# Mutating a nanobody against a PqqD family protein

The target is a PqqD family protein from Oscillospiraceae.

Target sequence: MKLNPDFLTHTMDGAALVVPTSDAPFHGLVQGNKTVGVILECLEHDTTEQEIVDTLCERYEGDRAEMAQDVADVIAKLRGIGAIDD

Starting nanobody, numbered sequentially: QVQLVESGGGLVQAGGSLRLSCAASGATSSLIEVTWFRQAPGKEREFVAAVVLRVGLTTYLPSVKGRFTISRDNAKNTVYLQMSSLKPEDTAVYYCGGNRKISIVGSGDQDYWGQGTQVTVSS

All structures and binding effects here are computed estimates, untested by experiment.

## Variant 1: T58->P

The mutation T58->P in the binder's CDR2 is predicted to be strongly deleterious. T58 pairs backbone to backbone with Q31 on a target strand and makes another hydrogen bond to that residue's backbone. Proline lacks threonine's hydroxyl, which may matter here, but the variant has no reliable modeled placement to confirm it. The starting design remains the incumbent, the best so far.

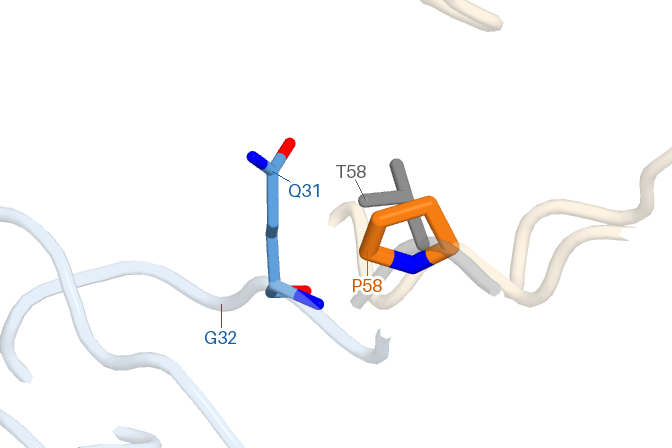
T58->P beside target Q31 and G32, with the old side chain gray, the new one orange and target residues blue. Each close-up shows one of several predicted models, with close polar atoms joined by dashes; the text goes by what most predictions agree on, which may be fewer bonds.

## Variant 2: L57->H

With L57->H in CDR2, predicted binding is greatly reduced. L57 sits among target V30, V36, V74 and K77, a largely nonpolar pocket. A rigid, polar imidazole probably suits it poorly, and no dependable complex emerges.

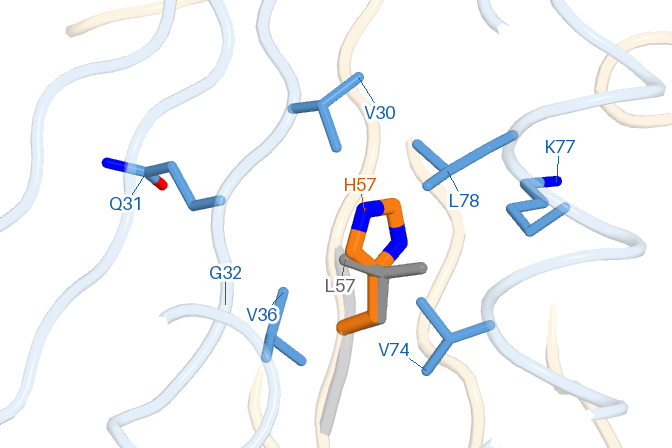
L57->H, overlaid on the incumbent's pose, near target V30, V36, V74 and K77.

## Variant 3: V55->P, L57->I, I102->L, S103->V

Together, V55->P and L57->I in CDR2 and I102->L and S103->V in CDR3 are computed to be very unfavorable. V55 hydrogen-bonds through its backbone to target N33, I102 lies against target D73, A76 and K77, and S103 only grazes K77. Proline restricts the loop and isoleucine reshapes the pocket residue, but with the binding mode unresolved, no single cause can be assigned.

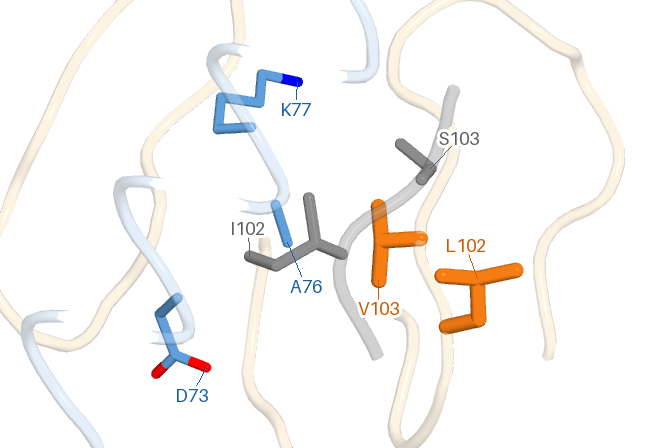
I102->L and S103->V, overlaid on the incumbent's pose, near target D73, A76 and K77.

## Variant 4: T59->Y

The T59->Y variant is predicted to bind far more weakly. In CDR2, T59 tucks against target V30 and K77. Tyrosine may be too large for that space, since the model no longer settles on an arrangement.

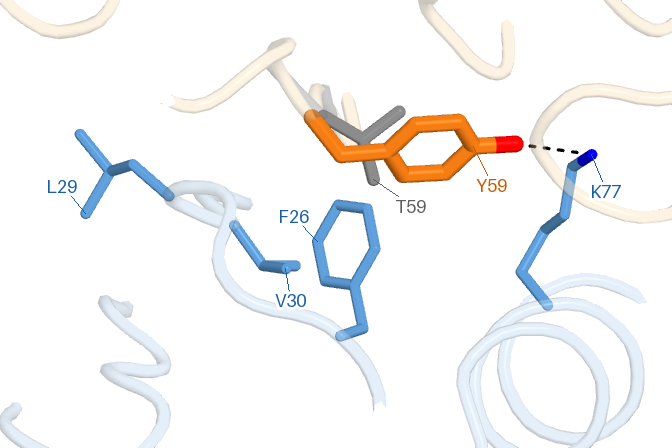
T59->Y among target F26, L29, V30 and K77.

## Variant 5: A50->Q, V55->N, T59->E, S103->Q

Predicted binding is sharply reduced by A50->Q, V55->N, T59->E and S103->Q. Binder positions 50, 59 and 103 all border target K77, and each receives a longer polar side chain. Glutamate might seem a natural partner for lysine, but no trustworthy complex forms. Crowding is one possible cause.

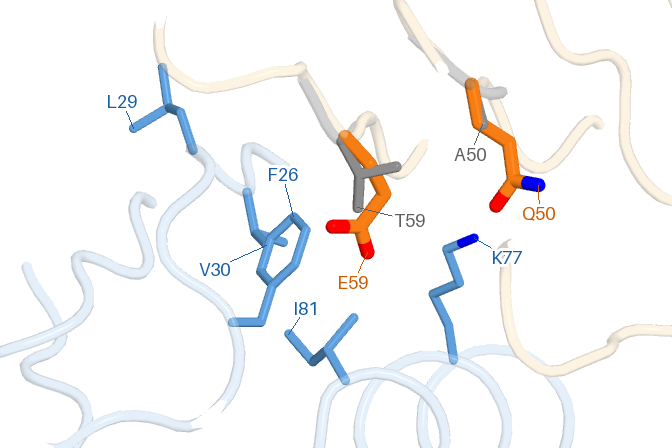
T59->E and A50->Q, overlaid on the incumbent's pose, near target F26, V30 and K77.

## Variant 6: R54->Q, T58->V, I102->V, S103->G

The combination of R54->Q, T58->V, I102->V and S103->G is computed to be unfavorable. R54 in CDR2 forms salt bridges with E66 and D70 on a target helix, which neutral glutamine cannot do. T58 also loses its hydroxyl, and both CDR3 side chains shrink. Docking becomes uncertain, and these effects cannot be separated.

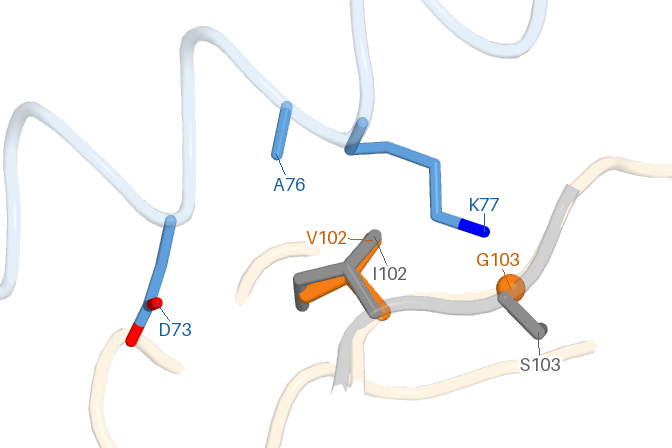
I102->V and S103->G beside target D73, A76 and K77.

## Variant 7: R54->Q, V55->E, T59->S, S103->I

With R54->Q, V55->E, T59->S and S103->I, the nanobody is predicted to bind much more weakly. The first two remove a positive charge and add a negative one beside acidic target E66 and D70. Repulsion is plausible, although the unreliable model leaves the other two mutations under suspicion as well.

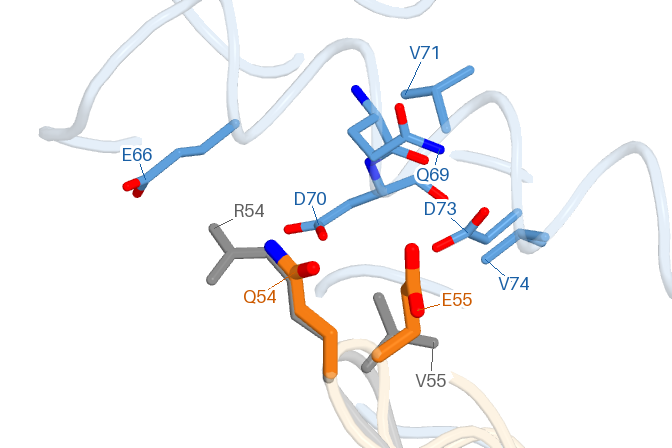
V55->E and R54->Q, overlaid on the incumbent's pose, near target E66, D70, D73 and V74.

## Variant 8: V55->N

On its own, V55->N is predicted to be deleterious. V55 rests against target D70 and V74, whereas the asparagine variant has no well-defined placement. The sizes are similar, suggesting that this spot prefers a nonpolar side chain.

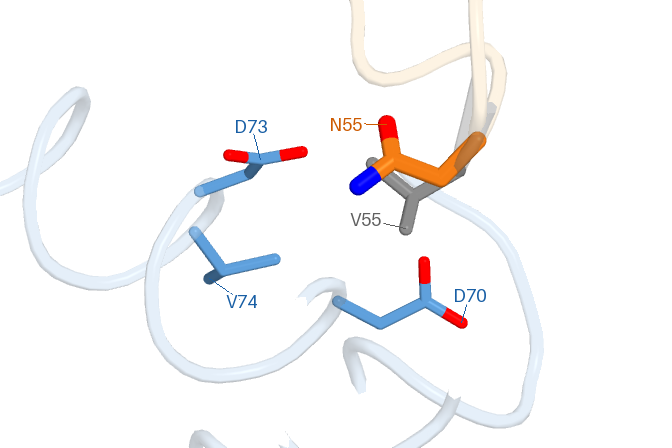
V55->N beside target D70, D73 and V74.

## Variant 9: L57->M

Predicted binding is improved by L57->M, which becomes the incumbent. Methionine keeps leucine's contacts with target V30, V36, V74 and K77 and also reaches L78. Its flexible, unbranched chain probably fits the pocket better.

Nearby, binder V52 now meets target D73 and K77, and R54 hydrogen-bonds to the E66 backbone. V55 loses its bond to target N33, and I102 its contact with D73.

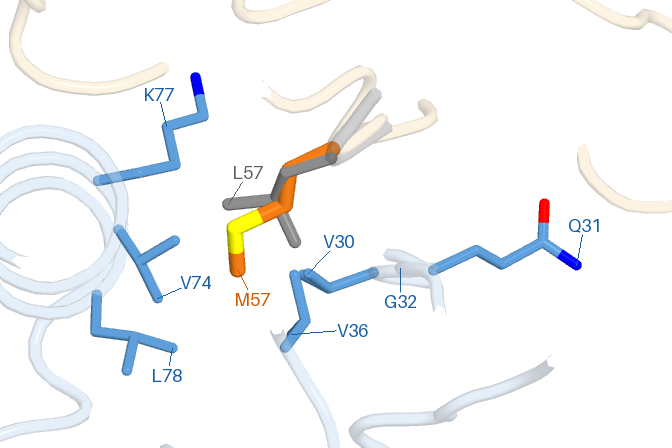
L57->M among target V30, V36, V74, K77 and L78.

## Variant 10: I102->Q

I102->Q is computed to be favorable and is carried forward. I102 touches target A76 and K77, while glutamine here touches only A76. Binder E33 in CDR1 gains packing against K77, and T59 and P62 shift along the target loop at G28 and L29, but M57 leaves L78 and V52 leaves D73. These exchanges do not clearly explain the gain, though a polar side chain may suit this charged helix surface.

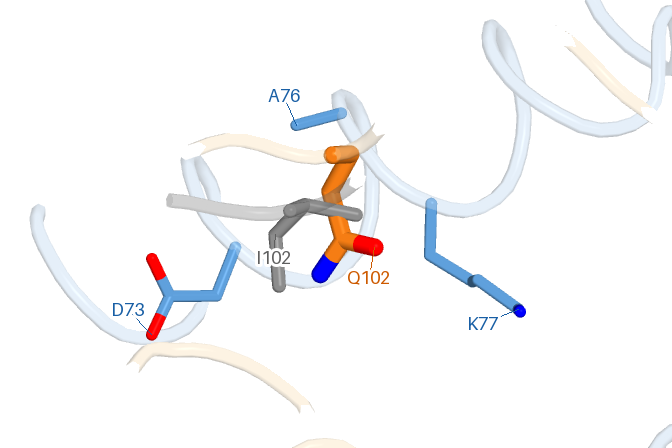
I102->Q beside target D73, A76 and K77.

## Variant 11: E33->D, R54->K, T58->F, I104->L

The set E33->D, R54->K, T58->F and I104->L is predicted to be highly deleterious. E33 forms a salt bridge with target K77, as R54 does with E66 and D70. Both replacements keep the charge but shorten the reach. Phenylalanine also adds bulk beside target Q31, while I104 in CDR3 only brushes G80. No convincing complex remains to distinguish these effects.

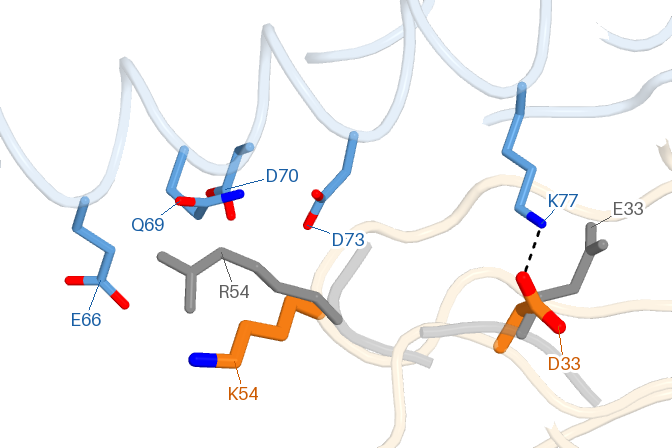
R54->K and E33->D near target E66, D70, D73 and K77.

## Variant 12: R54->S, T58->P, Q102->F, G106->E

Under R54->S, T58->P, Q102->F and G106->E, predicted binding is heavily reduced. Serine cannot replace arginine's salt bridges, phenylalanine puts a large ring by target A76, and glutamate adds charge where CDR3 skirts target F26. Any could contribute to the loss of a defined binding mode.

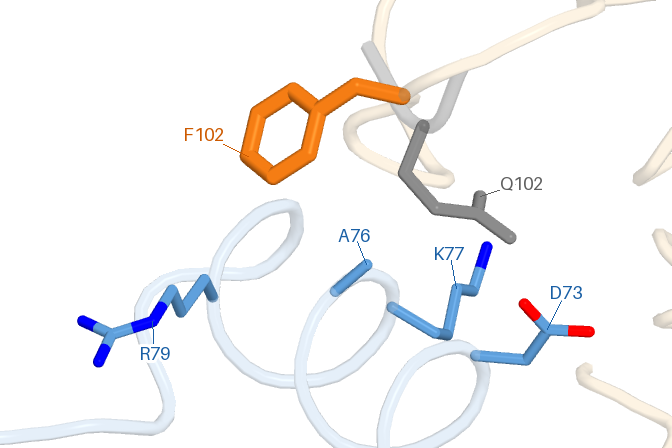
Q102->F, overlaid on the incumbent's pose, near target D73, A76, K77 and R79.

## Variant 13: I32->L, R54->V, T58->R, T59->L

Combining I32->L, R54->V, T58->R and T59->L is computed to be strongly unfavorable. I32 in CDR1 has little contact to lose, but T59 fits against target F26, G28 and V30, where leucine may crowd. The salt bridges from R54 also become impossible. These remain inferences, because the variant cannot be placed with confidence.

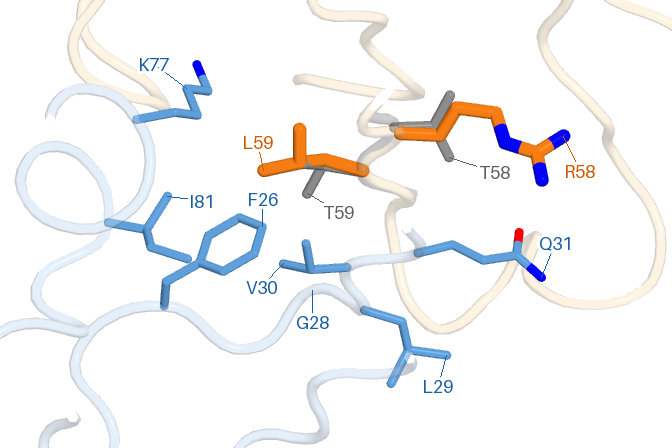
T59->L and T58->R near target F26, G28, V30 and Q31.

## Variant 14: A50->S

A50->S is predicted to be essentially neutral, so the incumbent stays. Alanine scarcely reaches target K77, whereas serine hydrogen-bonds to it. The new bond may only repay the cost of taking both groups away from water.

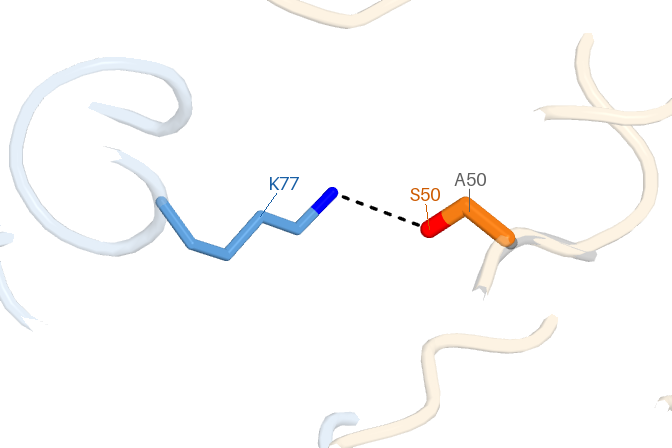
A50->S beside target K77.

## Variant 15: A50->S, V55->I, T58->P, I104->N

The variant with A50->S, V55->I, T58->P and I104->N is predicted to bind more tightly and becomes the incumbent. S50 again bonds to target K77. I55 keeps valine's contact with target V74 and trades D70 for D73. N104 takes over from binder V105 in making a backbone hydrogen bond with target G80, and V105 also leaves I81. R54's bond to the target backbone moves from E66 to Q69.

P58 packs against target Q31 and retains the backbone pairing, which proline can do through its carbonyl. Its effect in variant 1 therefore appears to depend on context. No single mutation can take credit for this gain.

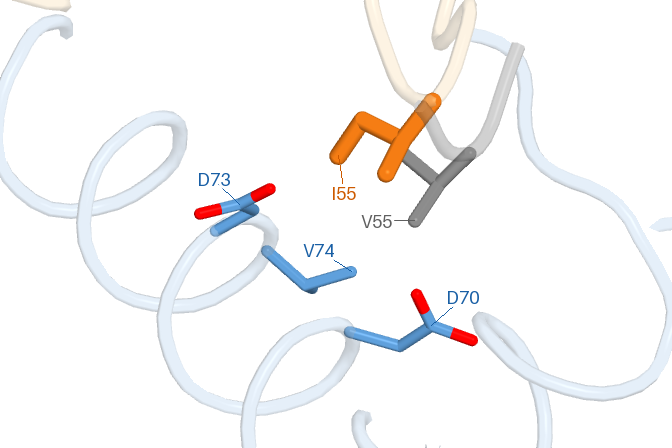
V55->I beside target D70, D73 and V74.

## Variant 16: S50->A, M57->I, Q102->V, N104->I

Predicted binding is much reduced with S50->A, M57->I, Q102->V and N104->I. Three polar side chains near target K77, A76 and G80 become nonpolar, and a branched residue enters the V36 and V74 pocket. The model yields no dependable interface, leaving the individual costs unknown.

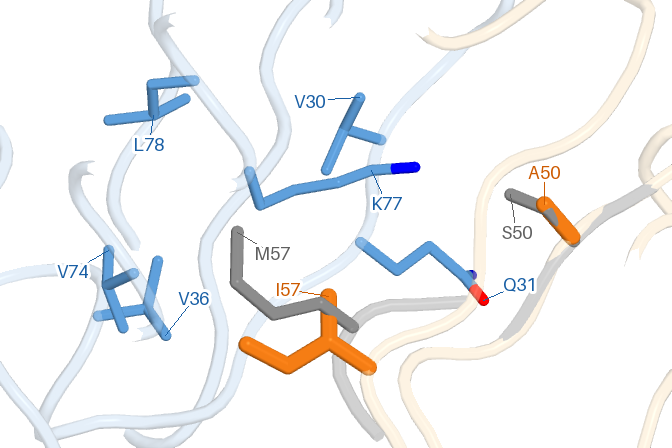
M57->I and S50->A, overlaid on the incumbent's pose, near target V36, V74 and K77.

## Variant 17: S50->A, I55->V, M57->I, P58->T

S50->A, I55->V, M57->I and P58->T together are predicted to be severely deleterious. I57 still touches target V36, V74 and K77, V55 regains D70, and T58 recovers its extra bond to Q31. However, binder positions 50 and 59 lose their hydrogen bonds to K77, and R54 loses its bond to Q69. The contacts only partly explain so large a drop. Every variant with I57 fares badly, though none tests it alone.

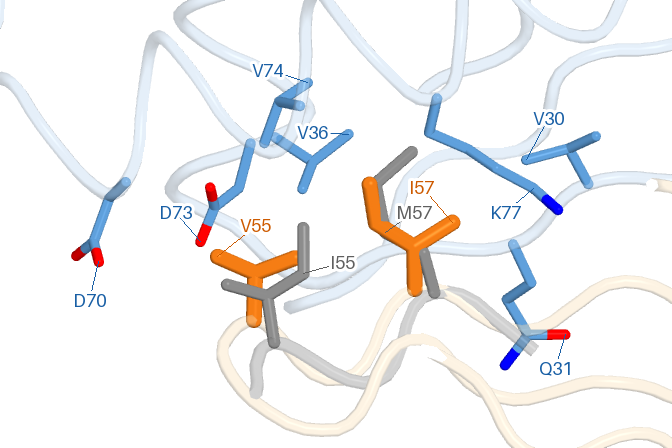
M57->I and I55->V near target V36, D70, V74 and K77.

## The final design

Variant 15 is the best overall and is predicted to bind far more tightly than the start, with a confidently modeled interface. It carries A50->S, V55->I, L57->M, T58->P, I102->Q and I104->N.

Final sequence: QVQLVESGGGLVQAGGSLRLSCAASGATSSLIEVTWFRQAPGKEREFVASVVLRIGMPTYLPSVKGRFTISRDNAKNTVYLQMSSLKPEDTAVYYCGGNRKQSNVGSGDQDYWGQGTQVTVSS

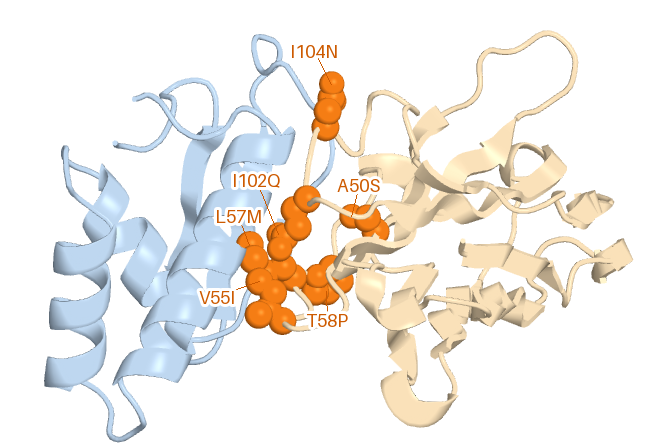
The final complex, with the target pale blue, the binder pale orange and mutated side chains as orange spheres.

## What this target wants

The predictions favor an interface led by CDR2. Binder position 57 fills the pocket at target V36, V74 and K77, best with methionine, while position 55 needs a nonpolar side chain against V74. Positions 58 and 60 pair their backbones with target Q31 and L29, with proline at 58 helpful or tolerated only in some contexts.

Around this core, the favored design surrounds target K77 with the charge of E33 and the small hydroxyl-bearing S50 and T59. R54 bridges to target D70 and D73. In CDR3, glutamine is preferred to isoleucine at 102, N104 bonds through its backbone to target G80, and V105 covers F26.

The models argue against histidine at 57, asparagine at 55 and tyrosine at 59. Isoleucine at 57 and replacing R54 also look risky, although that evidence comes only from combined mutations.